Biochemist: The target is a DUF6869 domain-containing protein from Modestobacter.

Target sequence: MDLTWADAVPAYRRHHELSRGDGEAGGHRWALERVEDAVRDGDLPVEVLDAMVRDPDGDAEYRAHLAAGPLEDLLAHHTDAYAAAFADRCSADPRWVEALGGVWLEAAVWDRLPAVLQRIVPEPCRRVPAVPGPHPRAGRSRLSPAVADA

Starting minibinder: MEEIEKEFFEVLSSRSPEKMEKYIEILEKRYKEIKSKNLSKKKPVKLVYFIYRMRKYIRYLKS

Predicted complex (target, then binder):
Amino acid sequence: MDLTWADAVPAYRRHHELSRGDGEAGGHRWALERVEDAVRDGDLPVEVLDAMVRDPDGDAEYRAHLAAGPLEDLLAHHTDAYAAAFADRCSADPRWVEALGGVWLEAAVWDRLPAVLQRIVPEPCRRVPAVPGPHPRAGRSRLSPAVADA
Amino acid sequence: MEEIEKEFFEVLSSRSPEKMEKYIEILEKRYKEIKSKNLSKKKPVKLVYFIYRMRKYIRYLKS
């Protein structure tokens, strides 16, 4: 595992822990940003994700964070690059099963998943609206058209 | 569908970062209350899903 990722794994968890408690998370923000950049580009190595999901210091709340953030986005927007590897990890480790059980996907993505993941990832709710996703480049993005600033 | 999930999608459908931020504040308050009372191990976990997902969507709307 790349040394820069080796430092990012514990820093990402620490950011989560400080955000949930009374501590200051800002010193670890660099790890959050690095993970988010890699998720956007589909460049987050599976072994880094595995280290995060299997982190012995991580708890169910941390795995919920991973599910709602990087795991969901990678399956939703980089499905073909990650689905098989995630299925393999779910077959090997219950912490992966726990994490992916919290992922929400649109029907078109869910229908394409390996059977192992379809048993684990909740079937899409029909009332789920289209949700914003990460952009490869966000240069012209702005506040939601529905936002009314006073 | 659970009450919290219904509320979440109603706020998300507003596409209003201001309303979404206020909803996160409500969820954070609930999280702290449940944690301080130690009433359940599962309810704080559910709230973490909704808090981080909504923050993520705010970031995407603003980017």
């Amino acid at each position: 595992m790349d040394l820069t990722w080796a430092d990012a794994v514990p820093a990402y968890r620490r950011h989560h822990e400080l955000s949930r408690g009374d501590g200051e998370a800002g010193g670890h923000r660099w790890a959050l940003e690095r993970v988010e950049d890699a998720v956007r580009d589909g460049d987050l190595p599976v072994e880094v994700l595995d280290a995060m999901v299997r982190d012995p210091d991580g708890d169910a709340e941390y795995r919920a964070h991973l599910a709602a953030g990087p795991l969901e986005d990678l399956l939703a927007h980089h499905t073909d690059a990650y689905a098989a590897a995630f299925a393999d990890r779910c077959s090997a480790d219950p912490r992966w099963v726990e994490a992916l059980g919290g992922v929400w996907l649109e029907a078109a993505v869910w229908d394409r998943l390996p059977a192992v993941l379809q048993r684990i990832v909740p079937e899409p709710c029909r009332r789920v609206p289209a949700v914003p996703g990460p952009h490869p480049r966000a240069g012209r993005s702005r506040l939601s058209p529905a936002v009314a600033d006073a | 569908m659970e009450e919290i999930e219904k509320e979440f999608f109603e706020v998300l459908s507003s596409r209003s970062p201001e309303k979404m931020e206020k909803y996160i504040e409500i969820l954070e308050k609930r999280y702290k209350e449940i944690k301080s009372k130690n009433l359940s191990k599962k309810k704080p976990v559910k709230l973490v899903y909704f808090i981080y997902r909504m923050r993520k969507y705010i970031r995407y709307l603003k980017s």

Structural biologist: All the structures and binding effects here are computed predictions, not measurements.

Biochemist: What happens if the binder takes Tyr31 to Trp, Arg53 to Lys and Tyr57 to Glu?

Structural biologist: Tyr31 hydrogen-bonds to the target's Glu61, while Arg53 and Tyr57 both engage its Glu72. The predicted effect is strongly negative, with no reliable binding mode. Glu57 might repel that acid, but the mutations cannot be judged separately. The starting design remains our reference, the best so far.

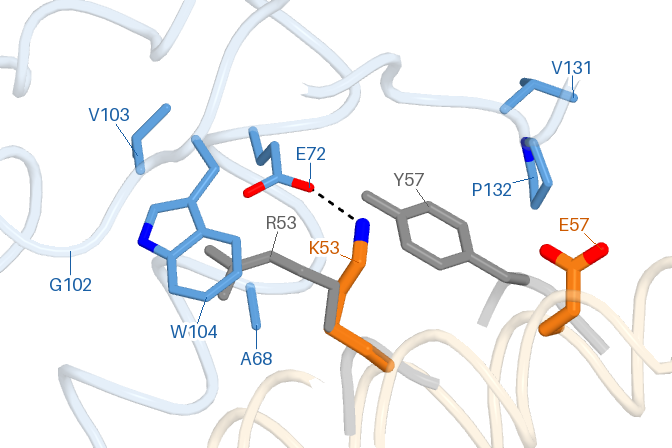
Arg53 to Lys and Tyr57 to Glu near target Glu72, Trp104 and Val131, with old side chains gray, new ones orange and target residues blue. In every panel, a dashed line is a polar contact in that particular model; the text goes by what most predictions agree on, which may be fewer bonds.

Biochemist: And Arg15 to Ala, Arg55 to Leu and Leu61 to Arg?

Structural biologist: The binder's loop residue Arg15 hydrogen-bonds to the backbone of target Ala130. Arg55 lies near the target's likewise positive Arg20, and Leu61 touches its Pro132. The predicted effect is again strongly negative. The binder cannot be placed with confidence, so the cause is unclear.

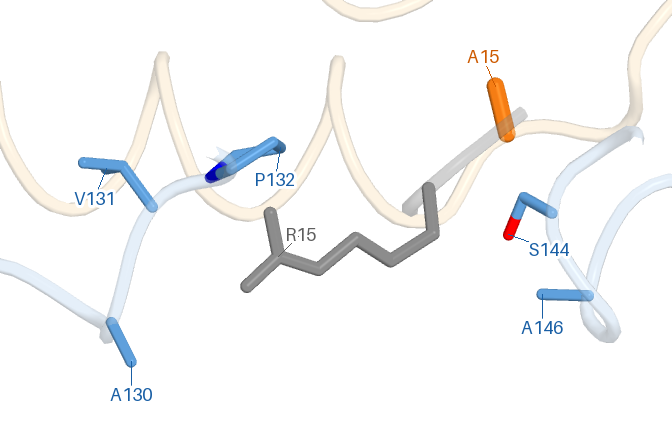
Arg15 to Ala, overlaid on the earlier pose, near target Ala130 and Val131.

Biochemist: What about Tyr60 to Arg alone?

Structural biologist: Tyr60, in the binder's third helix, hydrogen-bonds to target Asp73 and rests along the Pro132 to Pro134 loop. The predicted effect is negative. Arginine forms a salt bridge with Asp73 and still touches the loop, but the binder's Leu61 loses Pro132. A flat ring may suit this proline-rich surface better.

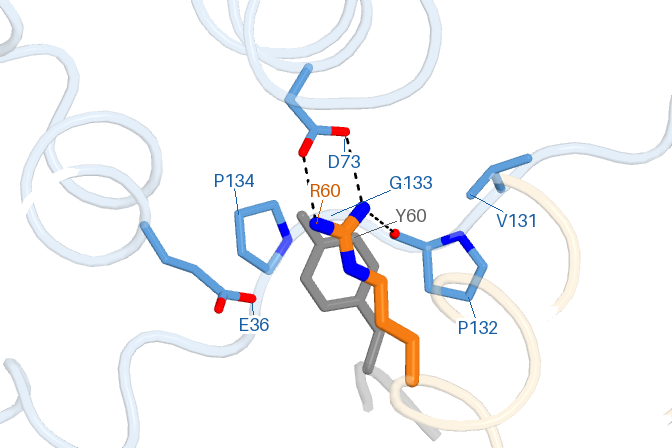
Tyr60 to Arg beside target Asp73, Pro132 and Pro134.

Biochemist: Next door, Leu61 to Asp?

Structural biologist: Leu61 touches only target Pro132. The prediction is essentially unchanged, and we keep the reference. Aspartate finds no lasting partner, which suggests that the leucine's contact is dispensable.

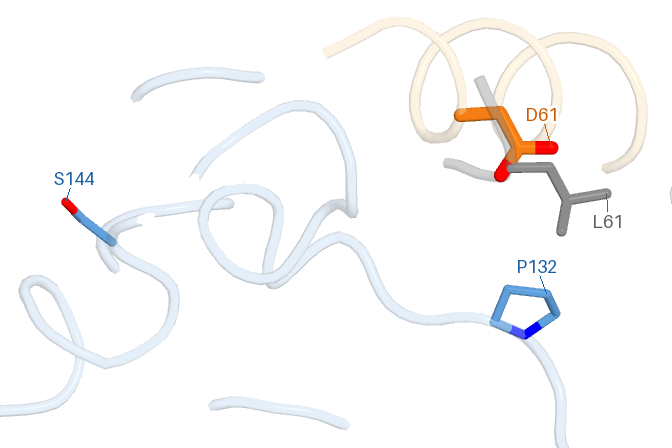
Leu61 to Asp near target Pro132 and Ser144.

Biochemist: How does Lys62 to Arg fare?

Structural biologist: Lys62, near the binder's end, has no persistent contact with the target. The predicted effect is negative. Arginine has none either, and although the binder's Phe9 loses target Pro129, nothing local explains the result.

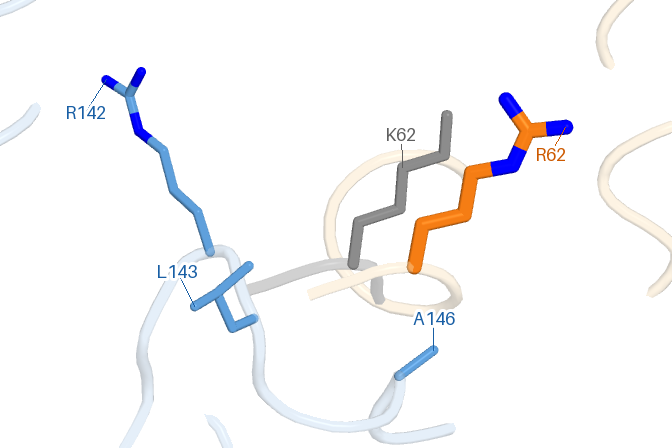
Lys62 to Arg with target Arg142, Leu143 and Ala146.

Biochemist: Suppose we combine Ile51 to Val, Arg53 to Glu and Tyr60 to Trp.

Structural biologist: Ile51 grazes target Arg20, Arg53 pairs with its Glu72, and Tyr60 bonds to its Asp73. This mutant has a large negative predicted effect and no dependable pose. Reversing a charge opposite Glu72 is a plausible cause, though it is not isolated.

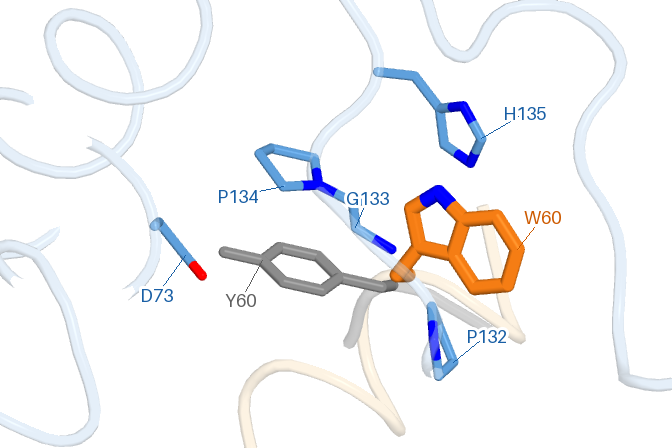
Tyr60 to Trp, overlaid on the earlier pose, near target Asp73 and Pro132 to His135.

Biochemist: And Arg53 to Lys by itself?

Structural biologist: Besides that salt bridge, Arg53 lies against target Ala68 and Trp104 and hydrogen-bonds to the Gly102 backbone. The predicted effect is positive, and this mutant becomes the reference. Lysine keeps all those interactions, so the contacts do not explain the gain. Its slimmer tip may simply fit more easily.

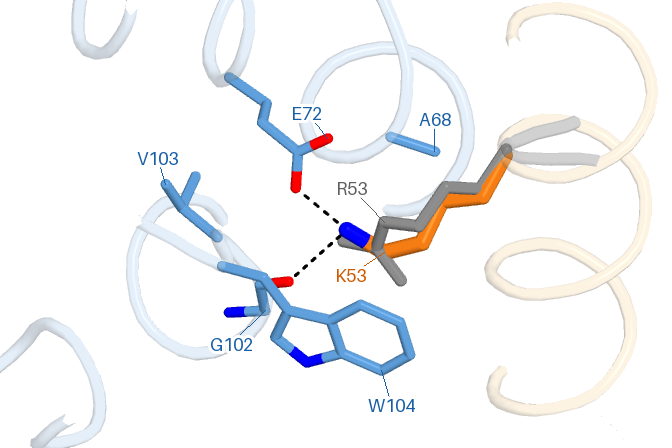
Arg53 to Lys among target Ala68, Glu72, Gly102 and Trp104.

Biochemist: With Lys53 in place, what does Leu61 to Val do?

Structural biologist: Leu61 sits against target Pro132. The predicted effect is negative, although valine keeps that contact. Since aspartate was tolerated, lost packing is an unconvincing explanation. Valine's branching near the backbone may suit the helix poorly.

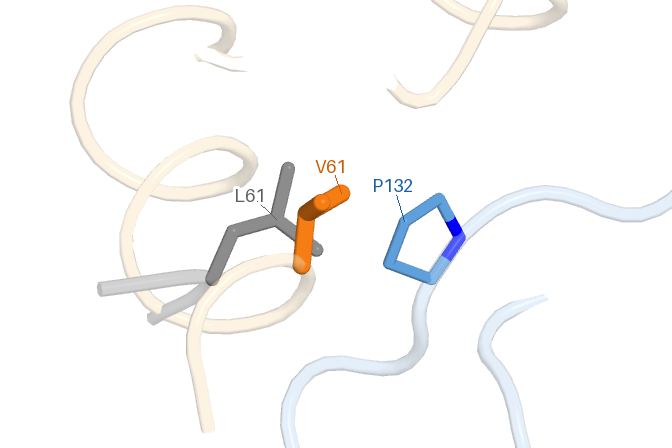
Leu61 to Val beside target Pro132.

Biochemist: What about Arg55 to Lys?

Structural biologist: The binder's Arg55 sits near target Arg20, positive facing positive. Here the predicted effect is negative. Lysine leaves the same charge in place, and the contacts reveal no reason for the decline.

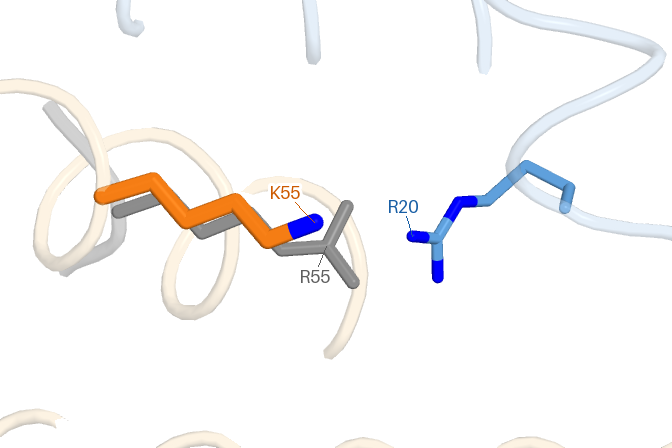
Arg55 to Lys near target Arg20.

Biochemist: And Val48 to Tyr, Tyr52 to Leu and Arg55 to Lys together?

Structural biologist: In the third helix, Val48 nestles against target Glu61, Ala64 and His65. Tyr52 lies on His65 and hydrogen-bonds to Arg20, which Arg55 also approaches. A strongly negative effect is predicted. The binder shifts, with Tyr48 reaching target His16 and Arg20, and Leu52 leaving Arg20 for Ala68. The binder's Glu28 and Lys35 lose their salt bridges, perhaps because the redistributed bulk reseats the helices.

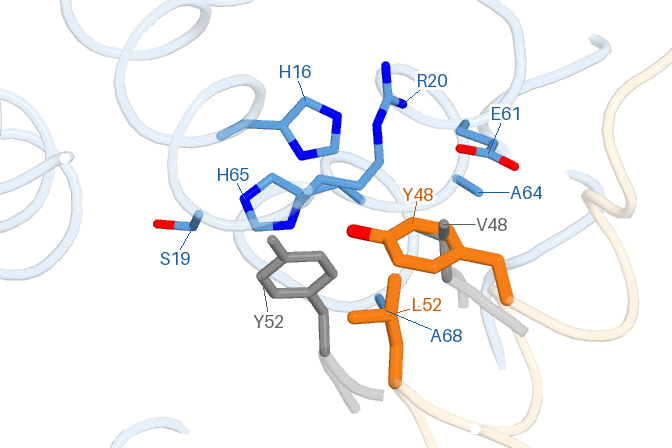
Val48 to Tyr and Tyr52 to Leu among target His16, Arg20, Glu61 and His65.

Biochemist: How about Phe8 to Lys, Tyr60 to Asn and Leu61 to Ala?

Structural biologist: Phe8, in the first helix, touches target Trp104, while Tyr60 and Leu61 cover its Pro132. The predicted effect is negative. The pose moves, Lys8 and Ala61 hold nothing, and Asn60 bonds to target Arg40. Removing so much nonpolar surface probably loosens the fit.

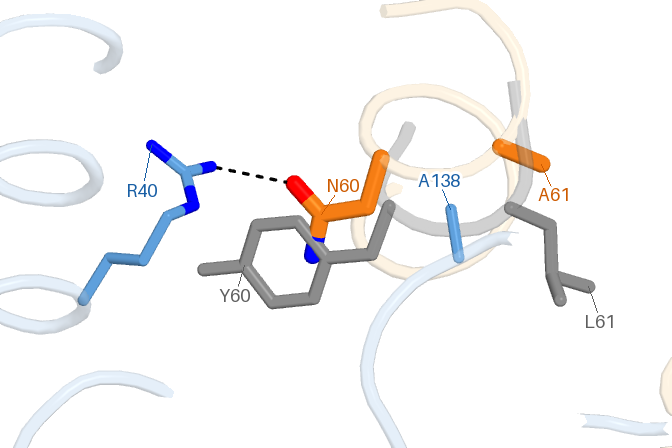
Tyr60 to Asn and Leu61 to Ala with target Arg40 and Ala138, the old binder overlaid on the new pose.

Biochemist: What does Tyr52 to Leu do alone?

Structural biologist: Tyr52 contacts target His65 and hydrogen-bonds to its Arg20. The predicted effect is strongly negative. Leucine keeps His65 and adds Ala68 and Val147, but lets go of Arg20. The binder shifts and its Arg59 loses a salt bridge to target Glu36, suggesting that the ring and hydroxyl help position the whole helix.

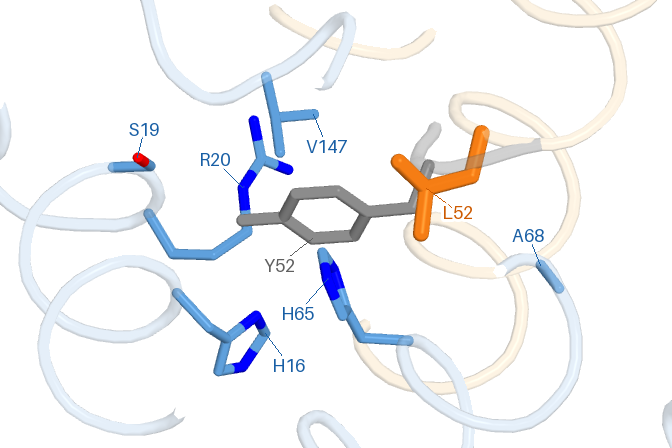
Tyr52 to Leu near target Arg20, His65, Ala68 and Val147.

Biochemist: Now Val48 to Tyr, Tyr57 to Leu and Ile58 to Leu?

Structural biologist: Val48 sits by target Glu61 and His65. Tyr57 bonds to its Glu72 and touches Val131 and Pro132, while Ile58 has no regular partner. Together they have a large negative predicted effect. Tyr48 bonds to His65, but the binder moves, neither leucine engages, and Tyr52 loses its bond to target Arg20. Crowding at position 48 is a possible cause.

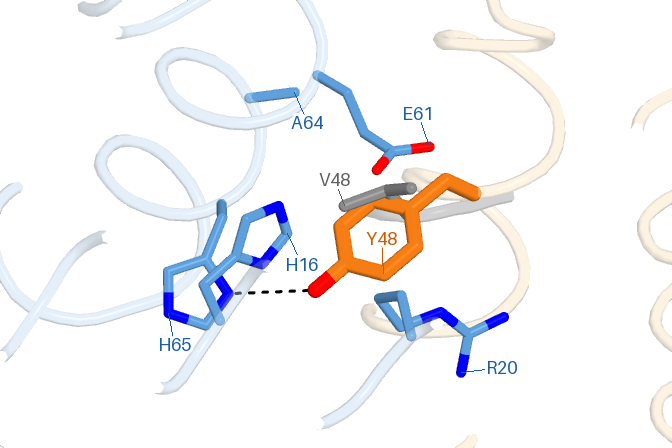
Val48 to Tyr among target His16, Arg20, Glu61 and His65.

Biochemist: What about Arg15 to Val, Pro44 to Lys and Tyr60 to His?

Structural biologist: Arg15 holds the target's Ala130 backbone, Pro44 only brushes its Glu61, and Tyr60 spans its Asp73 and proline loop. The predicted effect is sharply negative. In a shifted pose, Lys44 pairs with Glu61 while the binder's Lys35 loses that partner. Val15 disengages and His60 hardly reaches Asp73, so the new salt bridge seems a poor trade.

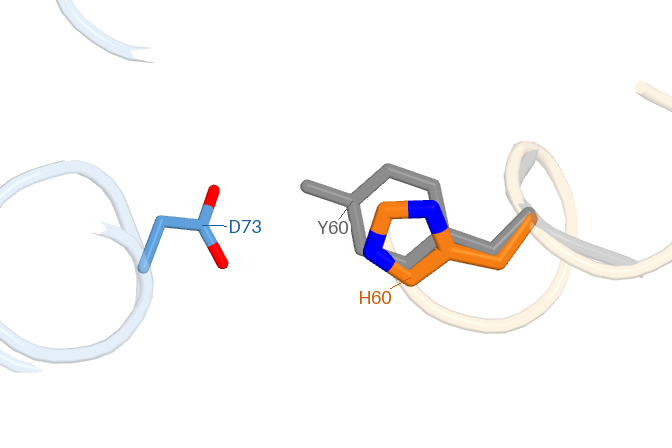
Tyr60 to His near target Asp73, the old binder overlaid on the new pose.

Biochemist: And Phe9 to Leu, Val48 to Leu and Tyr60 to Arg?

Structural biologist: Phe9 lies against target Trp104, Val128 and Pro129, Val48 against its Glu61, Ala64 and His65, and Tyr60 against Asp73 and the proline loop. The predicted effect is strongly negative. As the binder shifts, Leu9 retains only Val128 and Leu48 only Glu61. Arg60 again pairs with Asp73, but it was unfavorable alone, and the thinner packing probably adds to the cost.

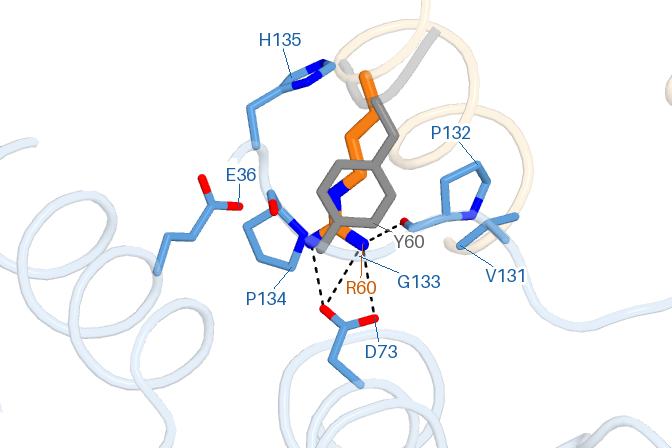
Tyr60 to Arg beside target Asp73 and Pro132 to Pro134.

Biochemist: How do Pro44 to Thr, Arg55 to Lys and Tyr57 to Leu work out?

Structural biologist: Pro44 skims target Glu61, Arg55 neighbors its Arg20, and Tyr57 touches its Glu72, Val131 and Pro132. The predicted effect is positive, so all three mutations join the reference. Thr44 hydrogen-bonds to Glu61, and Lys55 stays near Arg20. Leu57 keeps the nonpolar contacts, while the binder's Tyr49 takes over bonding to Glu72. Lys55 alone was unfavorable, which hints at the other mutations, but neither is isolated.

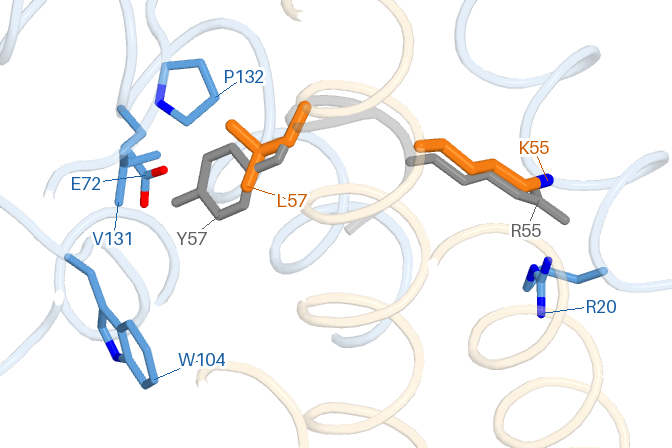
Tyr57 to Leu and Arg55 to Lys with target Arg20, Glu72, Val131 and Pro132.

Biochemist: On that reference, what does Val48 to Tyr do?

Structural biologist: Val48 now touches target Glu61 and His65. The predicted effect is strongly negative. Tyrosine reaches His16 and bonds to His65, but the pose changes and the binder's Phe9 loses target Val128 and Pro129. The ring appears too large for this spot, consistent with the earlier mutants that carried it.

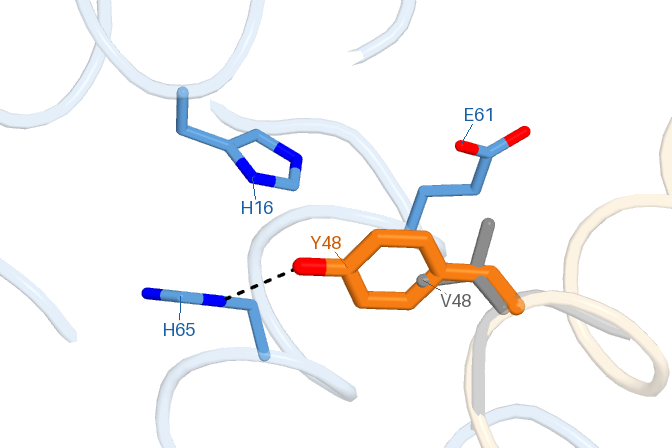
Val48 to Tyr near target His16, Glu61 and His65, the old binder overlaid on the new pose.

Biochemist: And Tyr52 to Leu on the same reference?

Structural biologist: Tyr52 still bridges target Arg20 and His65. Once more, a large negative effect is predicted. Leucine touches His65 and Ala68 without Arg20, the binder shifts, and its Arg15 loses the target's Ala130 backbone. That supports an anchoring role for the tyrosine.

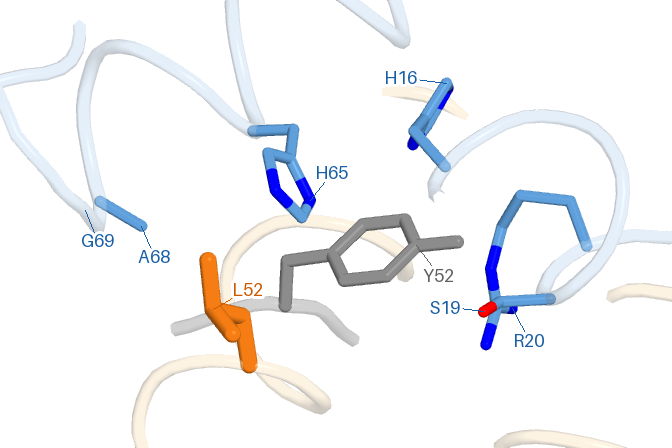
Tyr52 to Leu near target Arg20, His65 and Ala68.

Biochemist: Which design comes out best overall?

Structural biologist: The one carrying Pro44 to Thr, Arg53 to Lys, Arg55 to Lys and Tyr57 to Leu. It is predicted to bind better than the start, with a confidently modelled interface.

Final sequence: MEEIEKEFFEVLSSRSPEKMEKYIEILEKRYKEIKSKNLSKKKTVKLVYFIYKMKKLIRYLKS

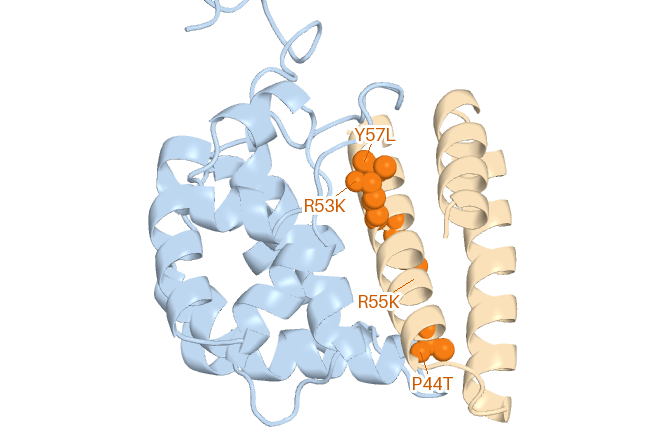
The final complex, with the target pale blue, the binder pale orange and side chains that differ from the start as orange spheres.

Biochemist: So what does this target want from a binder?

Structural biologist: The predictions favor an interface carried by the binder's third helix, with a small valine at 48 against target His65, Tyr52 bonding to target Arg20, and Tyr60 across the target's Asp73 and proline loop. Positive side chains face the target's acids: Lys53 and Lys56 at Glu72, and Arg59 at Glu36. Thr44 at target Glu61 and Leu57 on target Val131 and Pro132 are favored as part of a combination. The best model also keeps the binder's Phe9 on target Trp104 and its Arg15 on the Ala130 backbone, though neither is tested alone.

The predictions argue against tyrosine at 48, leucine at 52, arginine at 60 or 62, valine at 61 and, less certainly, acids facing target Glu72. A new hydrogen bond or salt bridge does not seem to pay when it moves the binder off its existing contacts.